# Shaping a nanobody against a UPF0102 protein

A histidine, flanked by an aspartate and a proline, sits in a loop of the UPF0102 protein UX39_C0002G0045 from Candidatus Magasanikbacteria. This loop, nearby strands and an arginine-bearing helix formed the site for a nanobody design. All structures and outcomes here came from computational prediction, and real binding may differ.

Target sequence: MAQGGNTKLTLGRWGEEQAAHYIRGLGFNVLERNFFARVGELDIVAQRHGVLNFFEVKTRRNASHGTHESVTAGKRHRFACAVRVYLQRRRVPHDHPCQCGVITVVGFPGGPCAITLWYLSTFDLTWF

Starting nanobody: EVQLVESGGGLVQAGGSLRLSCVASGITISDRLMAWYRQPPGNERDWVATIAGSSSVYADSVKGRFTVSRDNAKNTLYLQMNSLEPEDTATYYCWDLYGSIWGQGTLVTVSS

This is the structural model for those sequences.
Amino acid sequence: MAQGGNTKLTLGRWGEEQAAHYIRGLGFNVLERNFFARVGELDIVAQRHGVLNFFEVKTRRNASHGTHESVTAGKRHRFACAVRVYLQRRRVPHDHPCQCGVITVVGFPGGPCAITLWYLSTFDLTWF
Amino acid sequence: EVQLVESGGGLVQAGGSLRLSCVASGITISDRLMAWYRQPPGNERDWVATIAGSSSVYADSVKGRFTVSRDNAKNTLYLQMNSLEPEDTATYYCWDLYGSIWGQGTLVTVSS
């Protein structure tokens, strides 16, 4: 019996919906969601002012610390590889303006929802 | 079947102007993220300009001289190139993100 499935939304799926609504309110146009590559995944691909933005969404029920909100070197590597695969599959040349970021969603369906967007500062040089 | 066909290239003197066209078929271009790129002889393709919705962004080397636009009724993307310089010599390509496709290109040669 799949009682967890009876809610119809995993916390992660709910968090992605909240993240998408949040960035649309910031003026982003969401181009693609849930892009999967063998080496990793991209939760949201968006644009604003012609600049491509790649977002990973992290969802947690509460604001318990530390490692939950940080992007480790290993996670950044897989995320960067997924971006590279996306750019290759869409035939985007390497010099098209791009940004990468993390959207953290803290909360749950029917409860609180706090959202933070922050950009990865090392993306411009090291990952390409 | 998605196709992009560029036209409007040619030989022009420095300081001159050209308008390139990219006619799309198999897709409707309104609101899509599309771009112009150029490939100078013997070099890699360089990004020129991107249009997405009503917004556009330009490479520093063409700002103020080039304008990207589209005509939804004609399903056509344009690149207006003013104050052309010899370093603008290249094959110009139209690109569509969604279709992940390029056109065949149109050659622009700027003579001094």

Residues are numbered sequentially along each chain, without an antibody numbering scheme. Each mutant was made from, and compared with, the best design so far, called the baseline. Initially, the nanobody's CDR2 faced target Q47, H49 and G50, its framework W47 lay along the histidine loop at target D95, H96 and P97, and its CDR3 met target R90 to V92.

## CDR2 and the flank of CDR3

The first mutant, A52F+S55Q in CDR2, was expected to be a stronger binder and became the baseline. The alanine had reached only target Q47, whereas the phenylalanine also covered N29 and L31. The glutamine kept the serine's contact with target H49 and added hydrogen bonds to its backbone and to Q47. Both longer side chains plausibly filled unused space, though their contributions could not be separated.

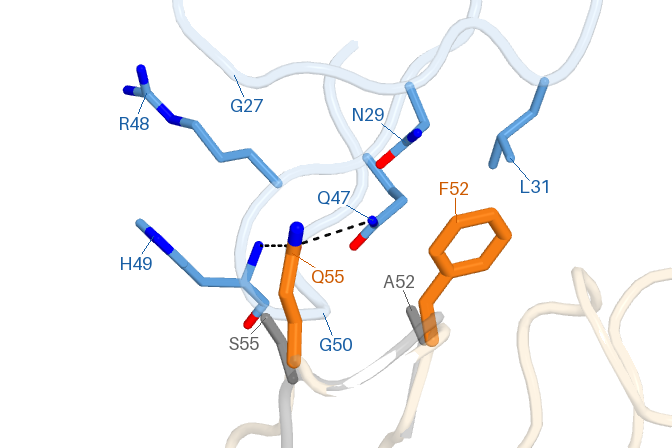
Changes A52F and S55Q near target N29, L31, Q47 and H49, with old side chains in gray, new ones in orange and target residues in blue. Throughout, dashed lines are the polar contacts of just the one model drawn; the text follows the consensus of the predictions, so the two can differ.

T28N+S100N gave a weaker predicted binder and was dropped. CDR1 position 28 had no lasting contact in either form. In CDR3, N100 rested against target R90 and R91 but lacked the backbone hydrogen bond that S100 had made to R91, while nanobody Y98 lost contact with R90.

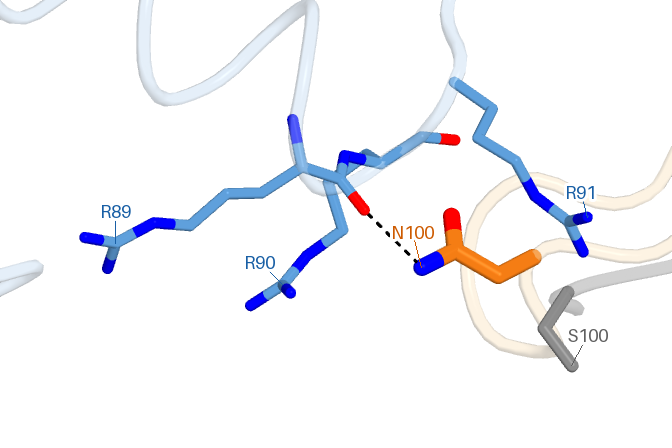
S100N beside target R89, R90 and R91.

With F52A+S100N, the expectation was a much weaker binder. The complex could not be placed reliably, so the new contacts were unknown. Removing the ring that covered target N29 and L31 was a likely contributor.

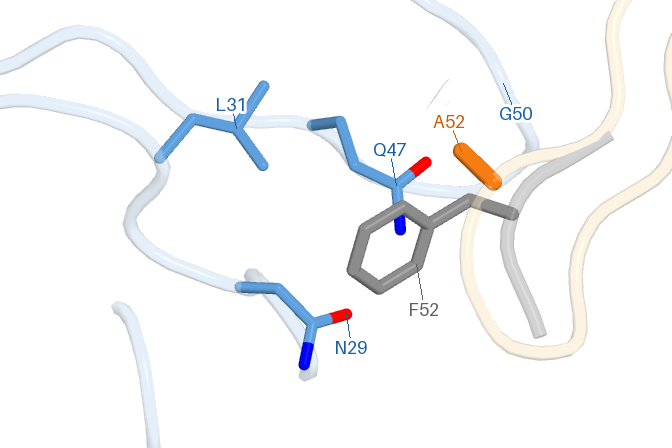
F52A, overlaid on the baseline pose, near target N29, L31 and Q47.

S56L+L97E was also expected to bind far more weakly, and its position on the target was uncertain. Nanobody S56 had only grazed target H49, while L97 had lain against R90. Glutamate might seem a natural partner for arginine, but an arginine's long carbon stem can also favor a nonpolar neighbor.

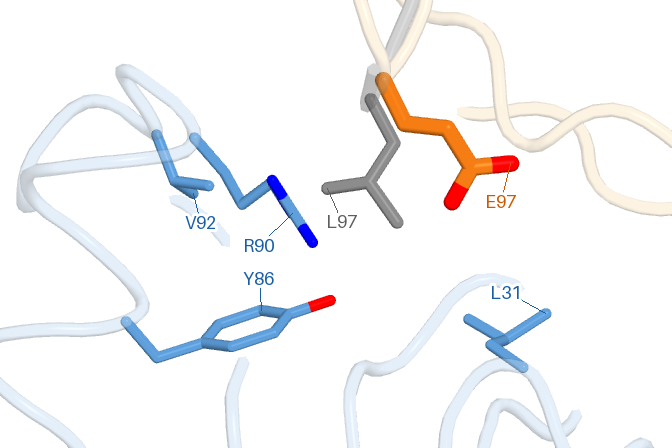
L97E, overlaid on the baseline pose, among target L31, Y86, R90 and V92.

A weaker binder was predicted for S56D+V57N. Position 56 stayed marginal, and N57 exchanged the valine's packing against target H49 and G50 for a hydrogen bond to the H49 backbone. Around target H96, nanobody Y37 gained a hydrogen bond while T50 and W47 lost contact. The new polar links apparently did not repay those losses.

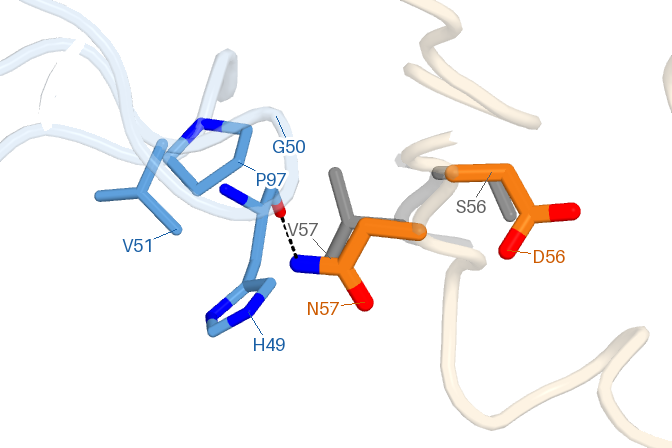
S56D and V57N beside target H49, G50, V51 and P97.

D31N+F52A+Q55S+S56T was expected to be a weaker binder, leaving the baseline unchanged. Nanobody positions 31 and 56 made little or no contact in either form. The other changes restored the starting residues, giving up the ring's reach to target N29 and L31 and the glutamine's hydrogen bonds. A pose survived, so alanine at 52 did not by itself prevent docking.

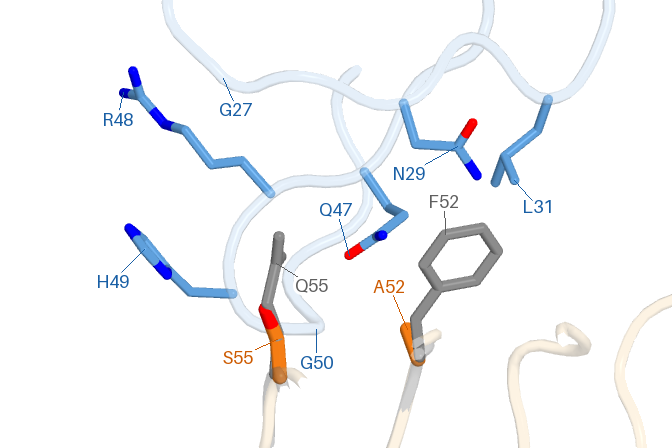
F52A and Q55S opposite target N29, L31, Q47 and H49.

## CDR1 and the surrounding loops

L33Y+Y98K was expected to be a stronger binder and was carried forward. In CDR1, L33 had touched target Q47 and L52. The tyrosine extended this to L31, G50 and H96, and hydrogen bonded to H96 and the G50 backbone. In CDR3, K98 merely brushed target R90 and lost the old tyrosine's hydrogen bond to the L31 backbone. The gain therefore probably came from Y33, whose ring and hydroxyl suited a partly polar hollow, although neither change was tried alone.

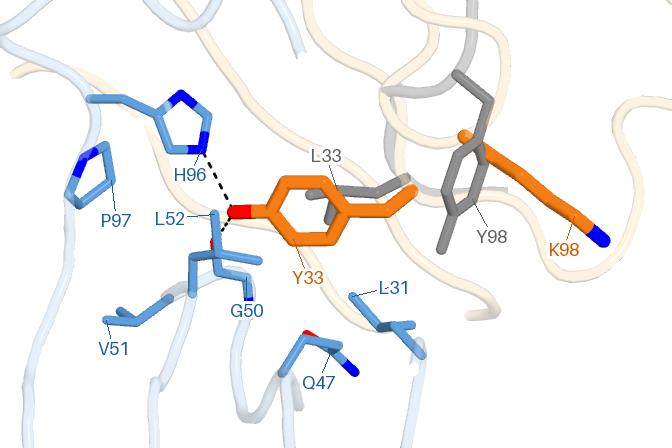
L33Y and Y98K, with target L31, Q47, G50, L52 and H96.

Y33I+V57I produced a far weaker predicted binder with no dependable pose. Isoleucine at 33 lacked the reach and hydroxyl that had linked target G50 and H96. The extra bulk at 57, against target G50, may also have mattered.

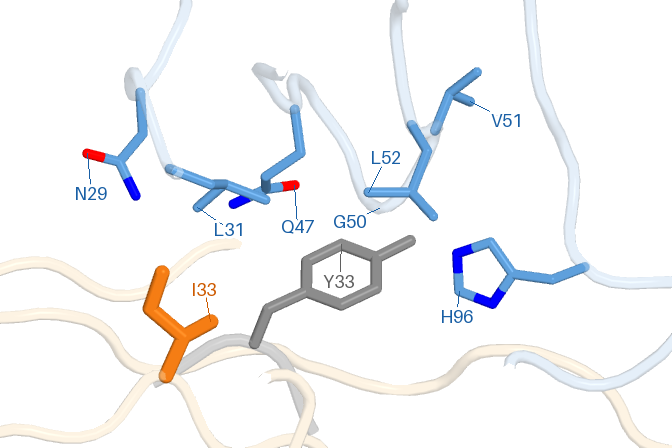
Y33I amid target L31, Q47, G50, L52 and H96.

The CDR3 mutant L97F+S100R was expected to be a much weaker binder. F97 kept the leucine's contact with target Y86 but left R90 for L31 and V92. R100 lacked the serine's hydrogen bond to the target R89 backbone and brought positive charge close to R90. Nanobody W95 and W102 also lost hydrogen bonds to the target backbone, suggesting that crowding, repulsion or both had disturbed this edge.

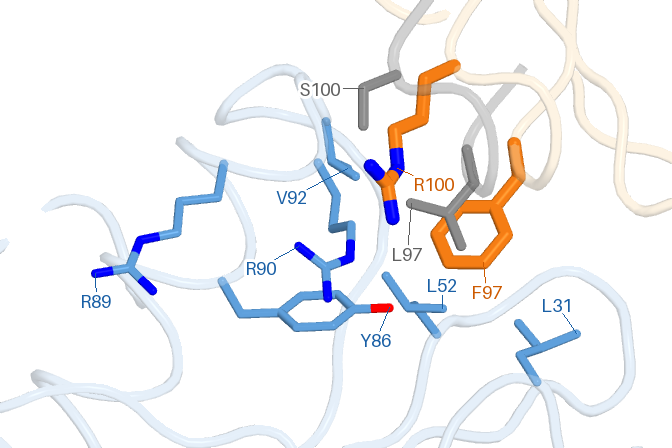
L97F and S100R near target L31, Y86, R89, R90 and V92.

For Y33R+F52L, predicted binding was far weaker, and no trustworthy complex emerged. The mutant removed both rings that had lain against target L31 and Q47. A flexible, charged arginine and a smaller leucine were presumably poor substitutes.

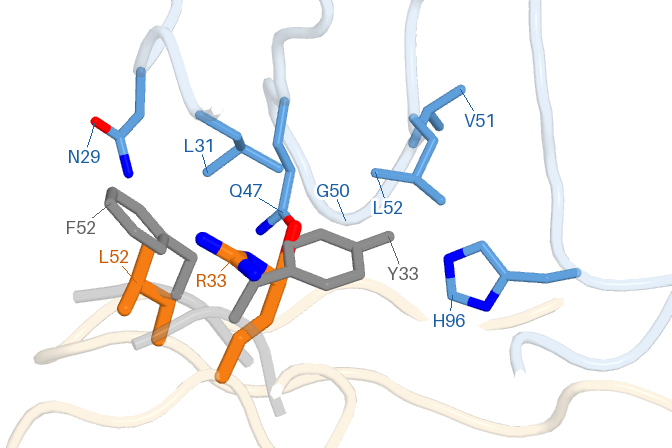
Y33R and F52L facing target N29, L31, Q47 and H96.

A35P+V57D was likewise expected to be a much weaker binder. P35 lost the alanine's faint contact with target H96, and D57 left G50 to skim Q47 and H49. Nanobody Y33 and T50 also lost contact with target G50. Proline may have distorted the nanobody's backbone, while aspartate put charge where a nonpolar group had fitted.

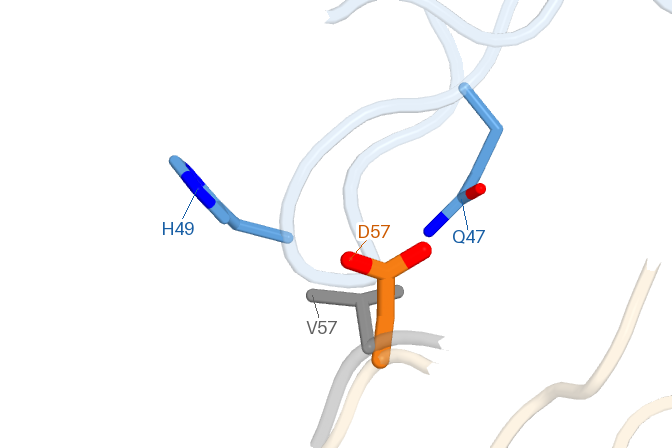
V57D near target Q47 and H49, with the old nanobody superposed on the new pose.

Y33E+F52M+V57F+L97F yielded a far weaker predicted binder whose placement was unresolved. It stripped the rings from beside target L31 and Q47 and added others where smaller residues had met G50 and R90. No single change could be blamed.

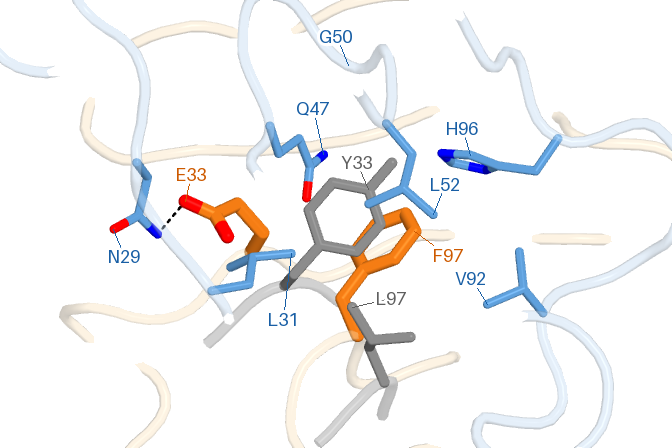
Y33E and L97F, with target L31, Q47, V92 and H96.

## The histidine loop and neighboring strands

D31N+T50P+S54R+S100N was expected to be a stronger binder and became the baseline. Nanobody positions 31 and 54 had no persistent contact before or after. In CDR2, T50 had touched target G50, whereas P50 nestled against H96 and P97, plausibly a good match between compact rings. Nanobody W47 regained target H96, and V57 reached V51.

N100 kept the serine's contacts with target R89 and R90 and added a backbone hydrogen bond to R91, although nanobody W95 and W102 lost their bonds to the target backbone. Since S100N had also appeared in weaker predicted binders, its own value remained unclear.

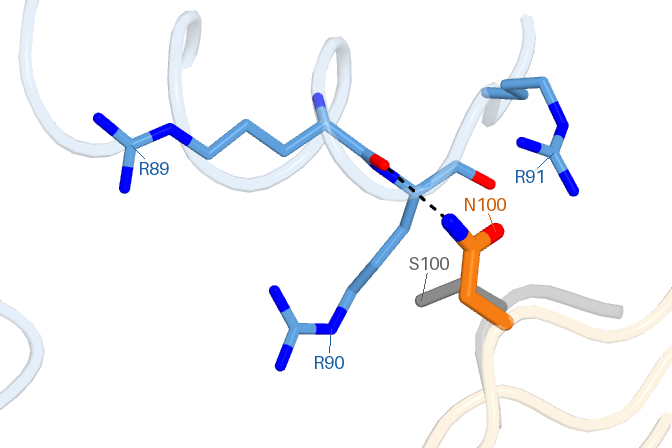
S100N alongside target R89, R90 and R91.

A much weaker binder was expected from Y33L+F52L+S56G+V57A, which could not be docked with confidence. Every side chain shrank, including those covering the target from N29 and L31 across to V51 and P97. Leucine at 33 had been tolerated earlier, so the combined loss of surface was the likelier cause.

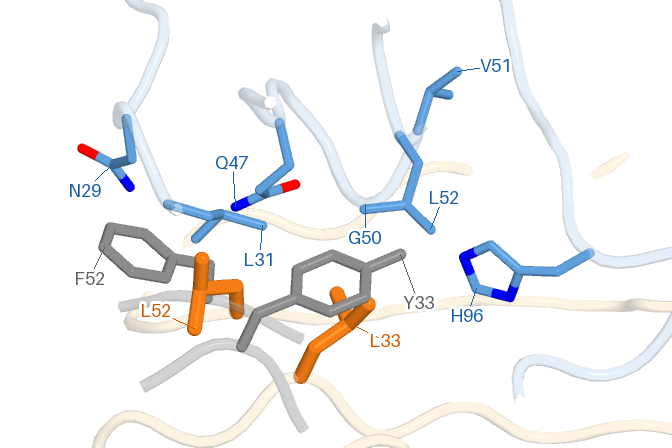
Y33L and F52L near target N29, L31, Q47 and L52.

Y33G+F52D+S56A+V57D also came out as a far weaker predicted binder, without a settled pose. Glycine removed the side chain that had reached target H96, and aspartates replaced the nonpolar groups against target L31 and V51, where burying charge would probably be costly.

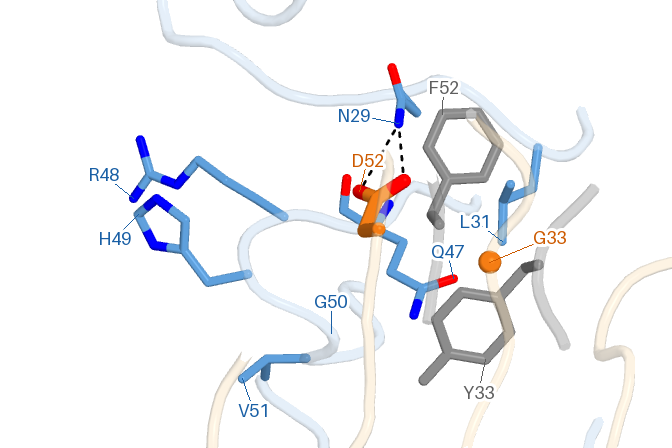
Y33G and F52D opposite target N29, L31, Q47 and G50.

Q55N+L97I, though chemically conservative, was expected to be a much weaker binder. N55 still touched target H49 but lost the glutamine's hydrogen bonds to N29, Q47 and the H49 backbone. I97 kept the leucine's contacts with target Y86 and R90 and added L52. This pointed to the shortened amide side chain as the probable fault.

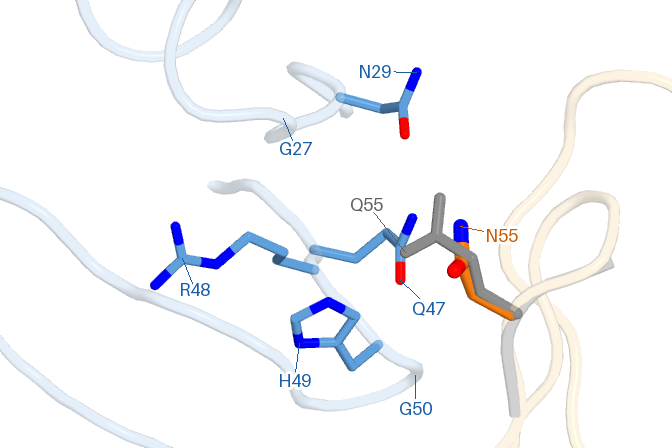
Q55N beside target N29, Q47 and H49.

## What the target wants

The best design carried D31N+L33Y+T50P+A52F+S54R+S55Q+Y98K+S100N. It had a confidently modelled interface and was expected to be a far stronger binder than the start.

Final nanobody: EVQLVESGGGLVQAGGSLRLSCVASGITISNRYMAWYRQPPGNERDWVAPIFGRQSVYADSVKGRFTVSRDNAKNTLYLQMNSLEPEDTATYYCWDLKGNIWGQGTLVTVSS

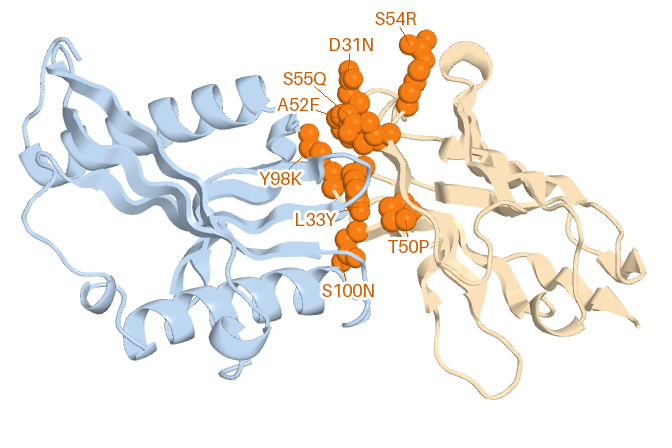
The final complex, with the target in pale blue, the nanobody in pale orange and side chains that differ from the start as orange spheres.

The predictions favored a tyrosine at nanobody position 33 to bridge target G50 and H96, a phenylalanine at 52 to cover target N29, L31 and Q47, and a glutamine at 55, long enough to hydrogen bond with target N29, Q47 and H49. Nanobody Y37, W47 and P50 cradled the histidine loop, while W95 and W102 met target R91 to P93. Modest nonpolar side chains suited nanobody positions 57 and 97, and a small, neutral polar one suited 100.

Although changes were never tested singly, the predictions argued against losing the rings at nanobody positions 33 and 52, shortening 55, putting proline at 35, placing charge at 57 or 97, or setting another arginine beside target R90.